The target was a flavodoxin-like domain-containing protein from Veillonellaceae.

Target sequence: MKSLVLWSSRTGNTKAVAEAIFEALPGEKEIMEEGREGNDLSSYDLVFVGFWGYRRGADPLAQKTLSSLFGKHVAIYATAGTWPDSEAAKMYLANAAALLPEDATCLGTFLCQGRVNSFHQKKLAGLAQETAHEMTPERLARLEEAEKHPNEEDFARAKAWAKEMADLAAGD

Starting nanobody sequence: QLQLVESGGGLVQAGGSMRLSCAASGSIDDDYSGWHRQAPGKQRELVAAIDDGDTWYDDSVKGRFTISRDNTKNTVYLQMNSLKVEDTAVYYCARIDYPDDDKAYWGQGTQVTVSS

Co-folded model of the target and the binder:
Amino acid sequence: MKSLVLWSSRTGNTKAVAEAIFEALPGEKEIMEEGREGNDLSSYDLVFVGFWGYRRGADPLAQKTLSSLFGKHVAIYATAGTWPDSEAAKMYLANAAALLPEDATCLGTFLCQGRVNSFHQKKLAGLAQETAHEMTPERLARLEEAEKHPNEEDFARAKAWAKEMADLAAGD
Amino acid sequence: QLQLVESGGGLVQAGGSMRLSCAASGSIDDDYSGWHRQAPGKQRELVAAIDDGDTWYDDSVKGRFTISRDNTKNTVYLQMNSLKVEDTAVYYCARIDYPDDDKAYWGQGTQVTVSS
């Protein structure tokens, strides 16, 4: 069994999760940025597709990737600033899975938080406290927590999930 | 390229009511909508918000103002009741493409003036 780990990332969050997944996978494996895999995926038995959240779903590059995976076993992962158990997180993953061809199999999904670039840049510039009054307390708390992600606990969860996906693909 | 257009502002007597509207010029899949205000010489402050269906109000307006959203019209409203002179400000609509887009969209502002 040969696995392919694909990632689409704007700020590096999703790429970092992809690297953790890749490290944990058994057997033959490759990792690359989405769009670089070419048209011939026939040698891969399991494809991991990563995205960053965009308009209630996968980013545009990952949308193209997902729609191209005819007949594949697919595992979908994402980073977003939203709470992992939120309705938004569920919507991101469901909308991404819905893009798969009808003959593809989604083995599972994974999402963790990742830092939000605009808020991160404000923190680096020392401006986060000055702009806090322009956010609800709940949004501020979420953005502050997202600053701590992806972290080692997220990577451990992603690694465990990746092994589970590989076991499912081998049994299927 | 996306623009937000506020409307509904103007002059009103204290104790009166007013409804502000914020319409998007094109399609947007946002789950955050907020109304901010800026009185002369003060910082812009958040007054009311909808974030993923949950509403929030600043204590100064709680019980008097109501934010609502009509997704079929792509419009966010602020119903303002029991208006006070201290509510006088330029009111701005902000909307964020959902979720965690780096870019907030802002309207041009609409003046609300509450006279005693």

All structures and outcomes were computed rather than measured, so each statement about binding is a prediction drawn from a modelled interface.

## Candidate 1: D29V

When the binder carried D29V in CDR1, its predicted affinity rose. Asp29 had rested against target Arg56, whereas Val29 lay against target Arg55, and binder Asp52 gained a salt bridge to Arg56. The valine may have suited the aliphatic stem of Arg55 while leaving Arg56 free to pair with another acid. This candidate became the current lead.

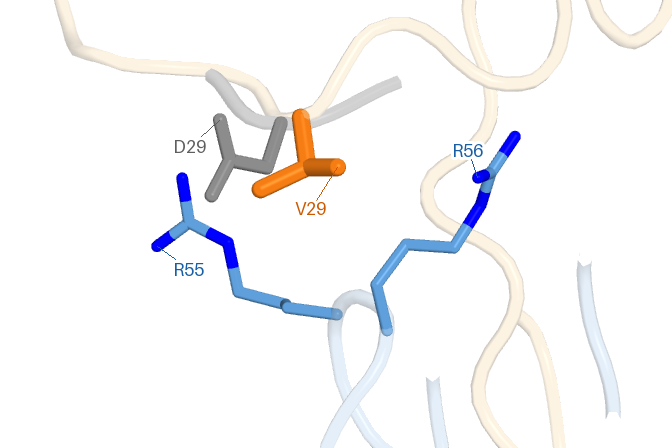
D29V with the old side chain in gray, the new one in orange, and target Arg55 and Arg56 in blue. Only one of the repeated predictions is pictured each time, with dashes for its possible hydrogen bonds; the text follows the consensus of the predictions, so the two can differ.

## Candidate 2: Y98M and D101L

Assessed with Y98M and D101L in CDR3, the binder was predicted to fall far short of the current lead. In the lead, Tyr98 had hydrogen-bonded to target Arg142 and, through its backbone, to Tyr92, while Asp101 had formed a salt bridge with target Arg10. The candidate could not be placed reliably on the target. Loss of polar side chains was a plausible cause, although neither mutation could be blamed individually.

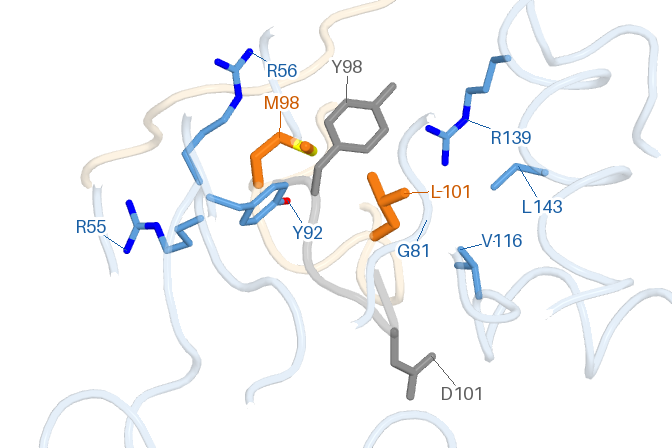
Y98M and D101L laid onto the earlier pose, with target residues including Arg55, Arg56, Tyr92 and Arg139.

## Candidate 3: D31L

Following D31L in CDR1, the binder was expected to bind less tightly. Asp31 had formed a salt bridge with target Arg56; the leucine instead touched Ala88 in a target helix. Binder Pro99 gained contact with target Tyr92, but Val29 left Arg55 and Asp52 lost its bridge to Arg56. The new nonpolar contacts apparently did not repay the lost charge pairing, and Asp31 was retained.

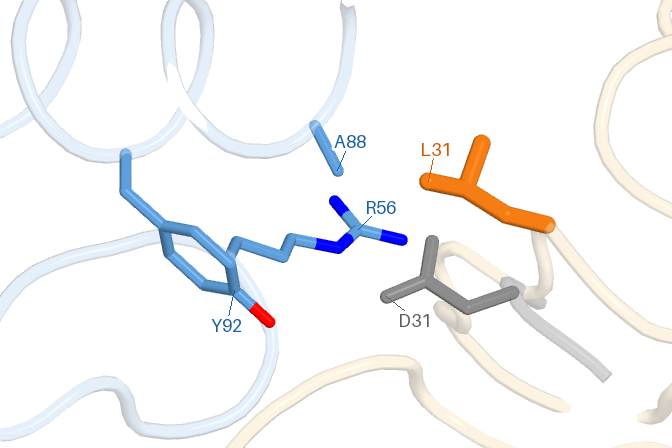
D31L with target Arg56, Ala88 and Tyr92.

## Candidate 4: V29A and W56Y

Predicted binding under V29A in CDR1 and W56Y in CDR2 was severely impaired. Val29 had leaned on target Arg55, and binder Trp56 had covered target Thr136 and Pro137. Both replacements offered less nonpolar surface, which may have loosened these patches, but no dependable pose emerged to show this or to separate their effects.

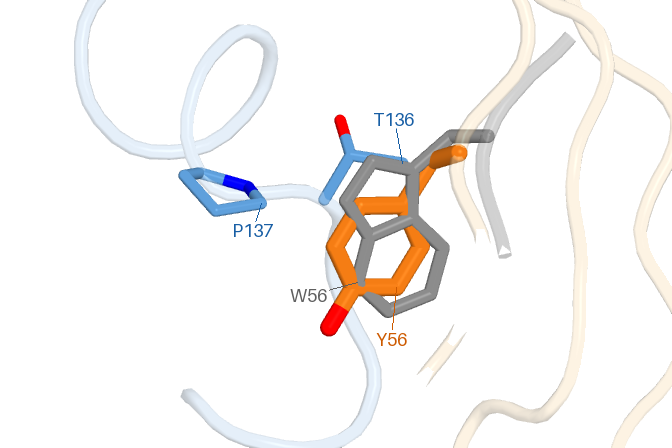
W56Y beside target Thr136 and Pro137.

## Candidate 5: D97E and P99D

With D97E and P99D in CDR3, the binder's predicted affinity rose sharply. Glu97 kept the packing and salt bridge that Asp97 had made with target Arg55. Pro99 had only grazed target Gly53, Tyr54 and Tyr92, whereas Asp99 paired with target Arg10 and lay against Trp52.

Further along the loop, binder Asp100 gained contact with Arg10 and a main-chain hydrogen bond with target Asn117, and the backbone of binder Asp101 bonded to target Ser118. Exchanging a rigid proline for an acid may have let the loop settle around Arg10, although the gain could only be assigned to the pair. Both mutations joined D29V in the current lead.

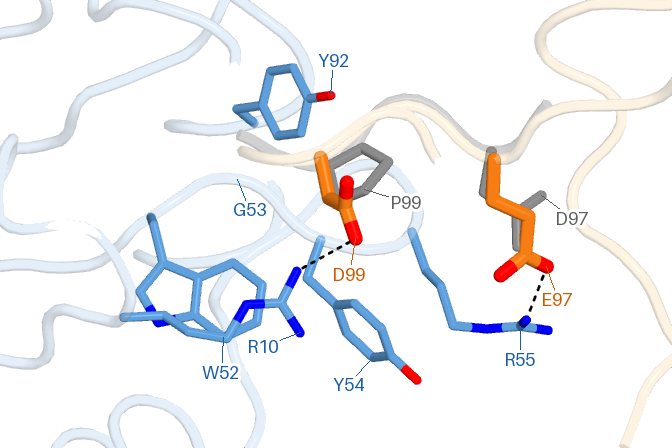
D97E and P99D with target Arg10, Trp52, Gly53, Tyr54, Arg55 and Tyr92.

## Candidate 6: D51H

On assessment of D51H in CDR2, the modelled binder greatly underperformed the current lead. Asp51 had formed a salt bridge with target Arg142 while lying near the like charge of Glu138. The histidine variant had no reliable placement. Any relief from repulsion was probably outweighed by losing the acid that paired with Arg142.

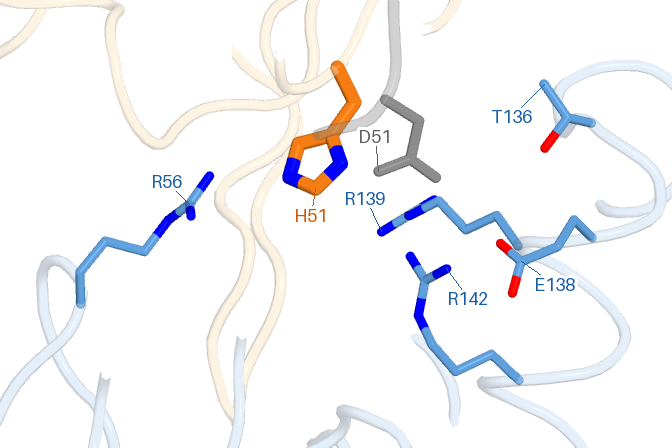
D51H laid onto the earlier pose, near target Glu138, Arg139 and Arg142.

## Candidate 7: V29L and E97D

After V29L in CDR1 and the reversion E97D in CDR3, the binder was predicted to hold the target far less tightly. Leu29 contacted target Arg56 rather than Arg55, and the shorter Asp97 kept its salt bridge to Arg55 but no longer packed against it. Binder Asp52 also lost its bridge to Arg56. Both mutations thus withdrew packing from Arg55, a possible explanation that left their separate shares unresolved.

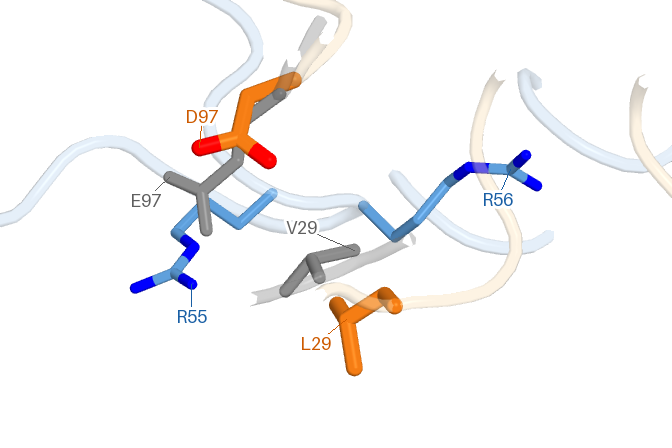
V29L and E97D with target Arg55 and Arg56.

## Candidate 8: S27W

Computed binding under S27W in CDR1 was strongly impaired. Ser27 had scarcely reached target Arg55, and the tryptophan packed against it, while binder Asp102 gained a salt bridge to target Arg142. However, framework residues Gln43 and Leu46 lost their contacts with target His133, and binder Tyr98 no longer rested on target Arg139. Accommodating the bulky ring may have shifted the binder at the expense of these other sites.

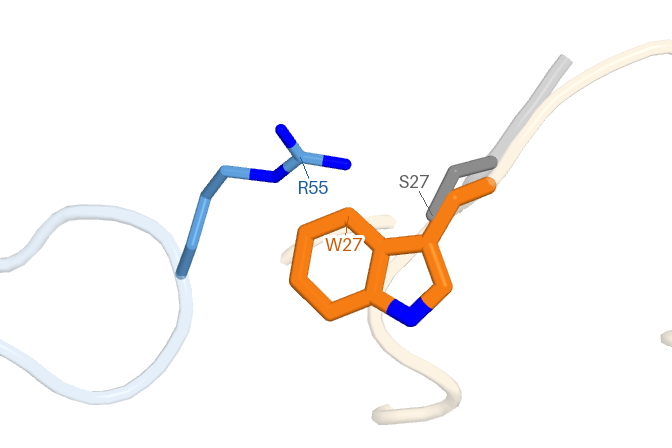
S27W beside target Arg55.

## Candidate 9: D102Q

When the binder carried D102Q in CDR3, its predicted affinity fell steeply. Glutamine preserved the contact with target Val116 but reduced the salt bridge with Arg139 to a hydrogen bond. Binder Asp51 picked up a bridge to Arg139, among other new contacts, yet Tyr98 lost its packing there and Leu46 its main-chain bond to target His133. The result suggested that position 102 needed a charge as well as polarity.

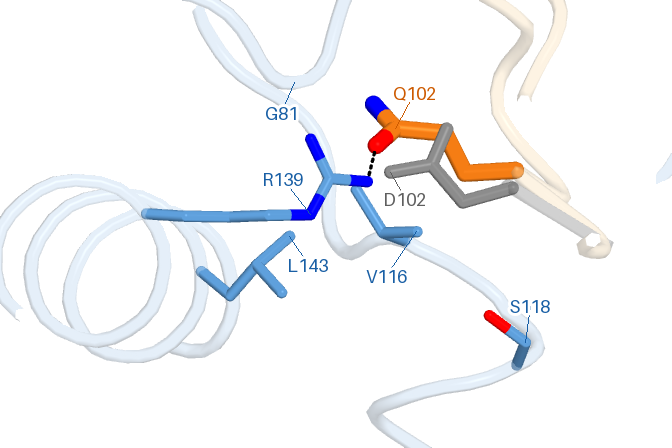
D102Q with target residues including Val116, Ser118 and Arg139.

## Candidate 10: V29E and D51W

Evaluated with V29E in CDR1 and D51W in CDR2, the binder was predicted to perform far below the current lead. The mutations replaced the valine lying on target Arg55 and the acid paired with target Arg142, and the resulting pose was too uncertain to interpret. The outcome was consistent with that of D51H, but Glu29 may also have contributed.

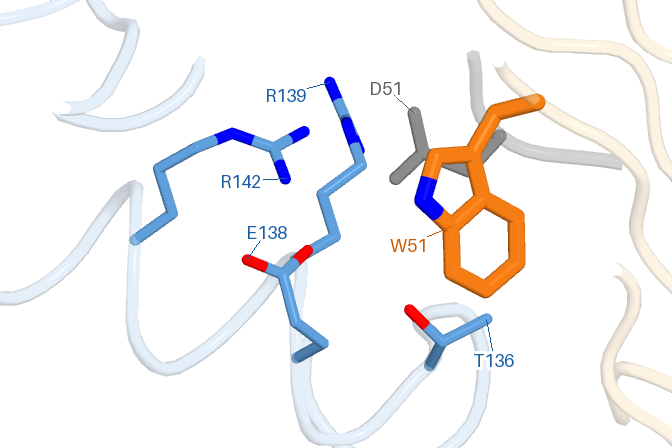
D51W laid onto the earlier pose, with target Thr136, Glu138, Arg139 and Arg142.

## Candidate 11: D99H

Following D99H in CDR3, much weaker binding was predicted. Histidine stayed against target Trp52 and also reached Tyr54, but lacked the salt bridge that Asp99 had made to target Arg10. Binder Asp101 formed its own bridge to Arg10, while Leu46 lost its bond to target His133. Neither ring packing nor a nearby acid appeared to substitute for a carboxylate at position 99.

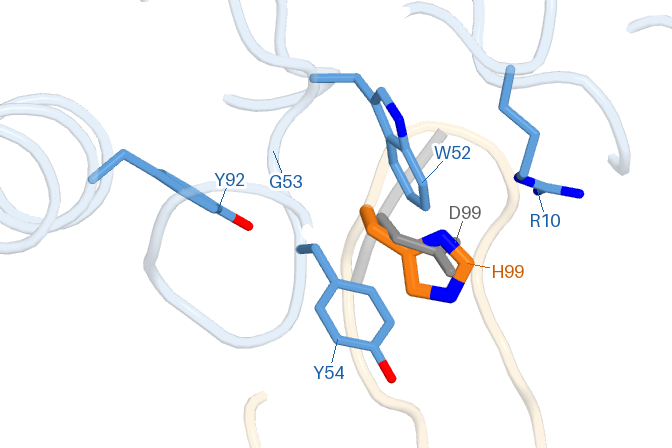
D99H with target residues including Arg10, Trp52 and Tyr54.

## Candidate 12: D31L and D51A

Modelled binding under D31L in CDR1 and D51A in CDR2 was greatly impaired. Asp31 and Asp51 had formed salt bridges with target Arg56 and Arg142, respectively, which nonpolar side chains cannot make. No trustworthy complex was obtained, but the decline agreed with the earlier single mutations at both positions.

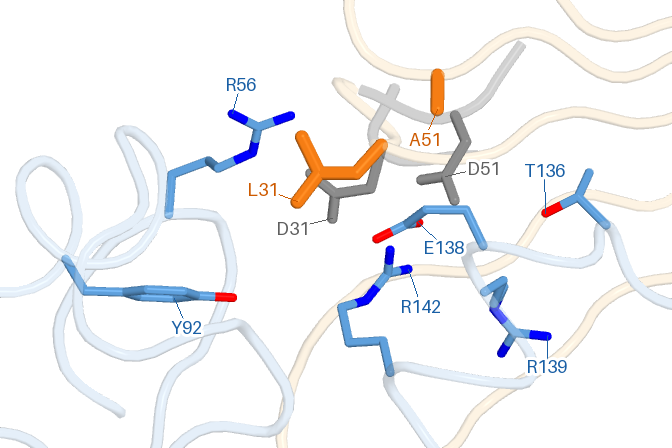
D31L and D51A laid onto the earlier pose, with target residues including Arg56, Glu138 and Arg142.

## Candidate 13: Y98E

With Y98E in CDR3, the binder's expected affinity dropped sharply. Tyr98 had hydrogen-bonded to target Arg139 and Arg142 and rested against Arg139. Glutamate gave up that packing for salt bridges to target Arg56, Arg139 and Arg142 and a backbone hydrogen bond to Tyr92. These seemingly favorable contacts did not explain the decline; the aromatic ring may have provided a fit that charge could not replace.

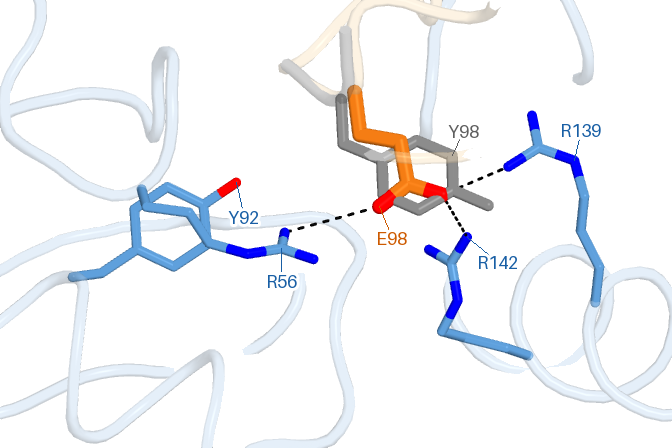
Y98E with target Arg56, Tyr92, Arg139 and Arg142.

## Candidate 14: D30Y

Assessed with D30Y in CDR1, the binder trailed the current lead by a wide predicted margin. Asp30 had only brushed target Arg56, and the tyrosine found no stable partner. Binder Tyr98 and Asp101 lost their packing against target Arg139 and Asn117, respectively. The local contacts did not account for so large an effect, which may have arisen from altered loop shape or overall charge.

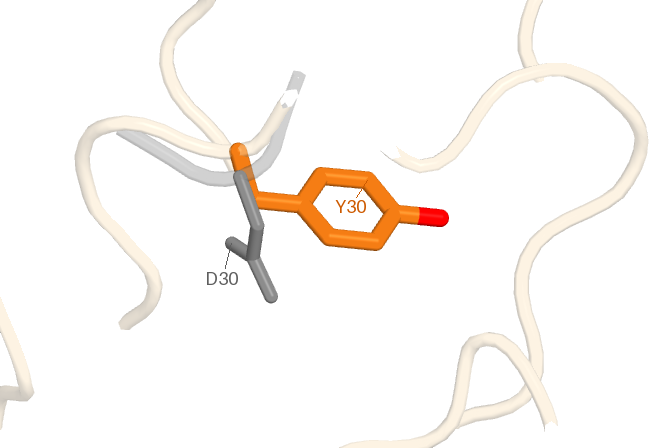
D30Y, with no target residue close enough to be drawn.

## Candidate 15: E97D and Y98E

Following E97D and Y98E in CDR3, the binder was expected to bind far less tightly. Asp97 again kept only the salt bridge to target Arg55, and Glu98 again paired with target Arg56, Arg139 and Arg142. Binder Ile96 gained contact with Arg139, but Val29 left Arg55 and Asp31 lost its bridge to Arg56. Since Y98E was already very damaging alone, the cost of E97D remained uncertain.

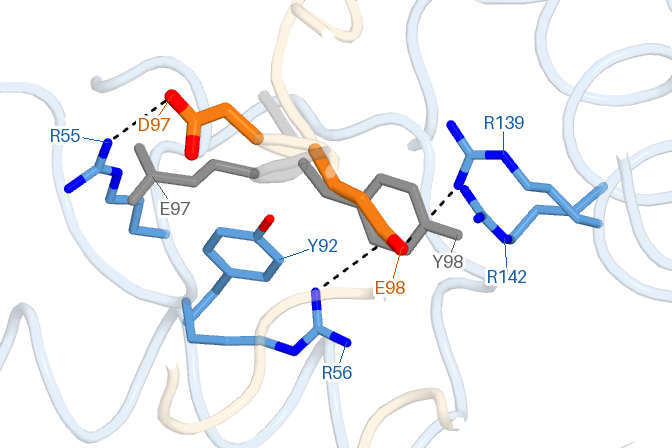
E97D and Y98E with target Arg55, Arg56, Tyr92, Arg139 and Arg142.

## Candidate 16: D99Y

Predicted binding under D99Y in CDR3 was heavily impaired. The tyrosine lay against target Tyr92, abandoning the contacts of Asp99 with Arg10 and Trp52. Binder Asp100 and Asp101 also lost hydrogen bonds with target Asn117. As with histidine, a ring seemed a poor replacement for the small acid, and here it appeared to unsettle the adjoining residues.

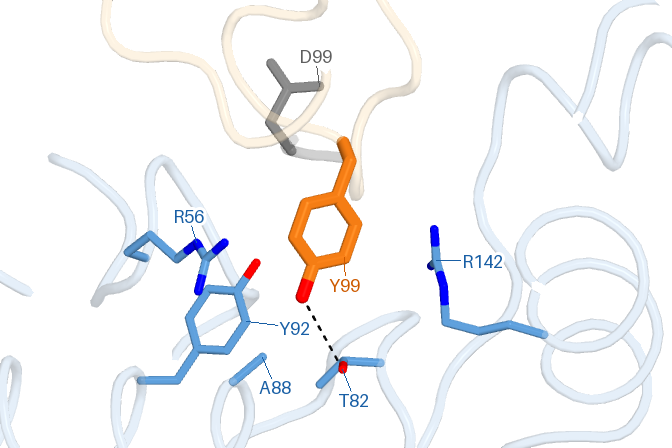
D99Y with the old binder laid onto the new pose, near target Thr82, Ala88 and Tyr92.

## Candidate 17: D101L

When the binder carried D101L in CDR3, its computed affinity fell steeply. Asp101 had engaged target Asn117 and Ser118 through side-chain and backbone hydrogen bonds. Leucine instead lay against target Arg10, and binder Asp99 lost its contacts with both Arg10 and Trp52. Asp101 therefore probably helped hold the loop in place, and it was retained.

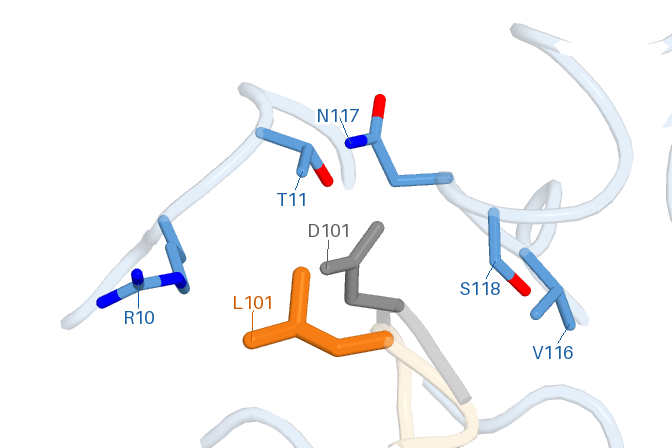
D101L with target Arg10, Thr11, Val116, Asn117 and Ser118.

## The preferred design and the target's requirements

Candidate 5, carrying D29V, D97E and P99D, was the best design overall. Its interface was modelled with confidence, and it was predicted to bind far better than the starting nanobody.

Final sequence: QLQLVESGGGLVQAGGSMRLSCAASGSIVDDYSGWHRQAPGKQRELVAAIDDGDTWYDDSVKGRFTISRDNTKNTVYLQMNSLKVEDTAVYYCARIEYDDDDKAYWGQGTQVTVSS

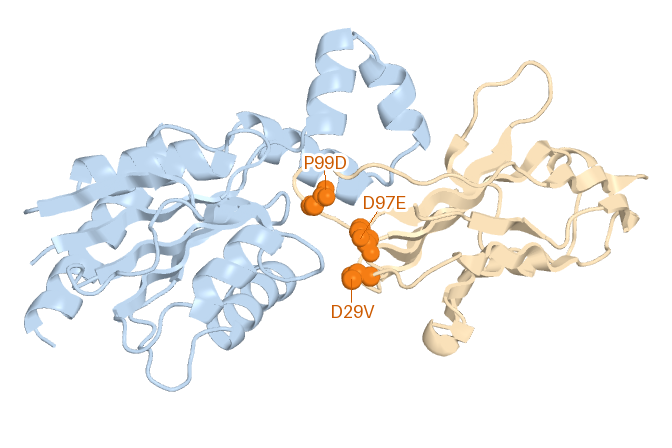
The whole final complex, with the target in pale blue, the binder in pale orange and the side chains changed by D29V, D97E and P99D as orange spheres.

The predictions favored a binder that met this arginine-rich surface with well-placed acids. Binder Asp31 and Asp52 paired with target Arg56, Asp51 with Arg142, Glu97 with Arg55, Asp99 and Asp100 with Arg10, and Asp102 with Arg139, while Asp101 hydrogen-bonded to target Asn117 and Ser118. Single mutations supported aspartate at positions 31, 51, 99, 101 and 102; the preference for glutamate at 97 rested only on paired mutations.

The favored design also supplied packing: a compact nonpolar valine at 29 against target Arg55, a hydrogen-bonding tyrosine at 98 against target Arg139, and a tryptophan at 56, never varied alone, over target Thr136 and Pro137. Framework residues His36, Gln43, Arg44 and Leu46 held the target stretch from His133 to Thr136. The predictions argued against neutralizing the interface acids, placing bulky aromatics at 27 or 30, or trading the ring of Tyr98 for more charge, even where such mutations created new contacts.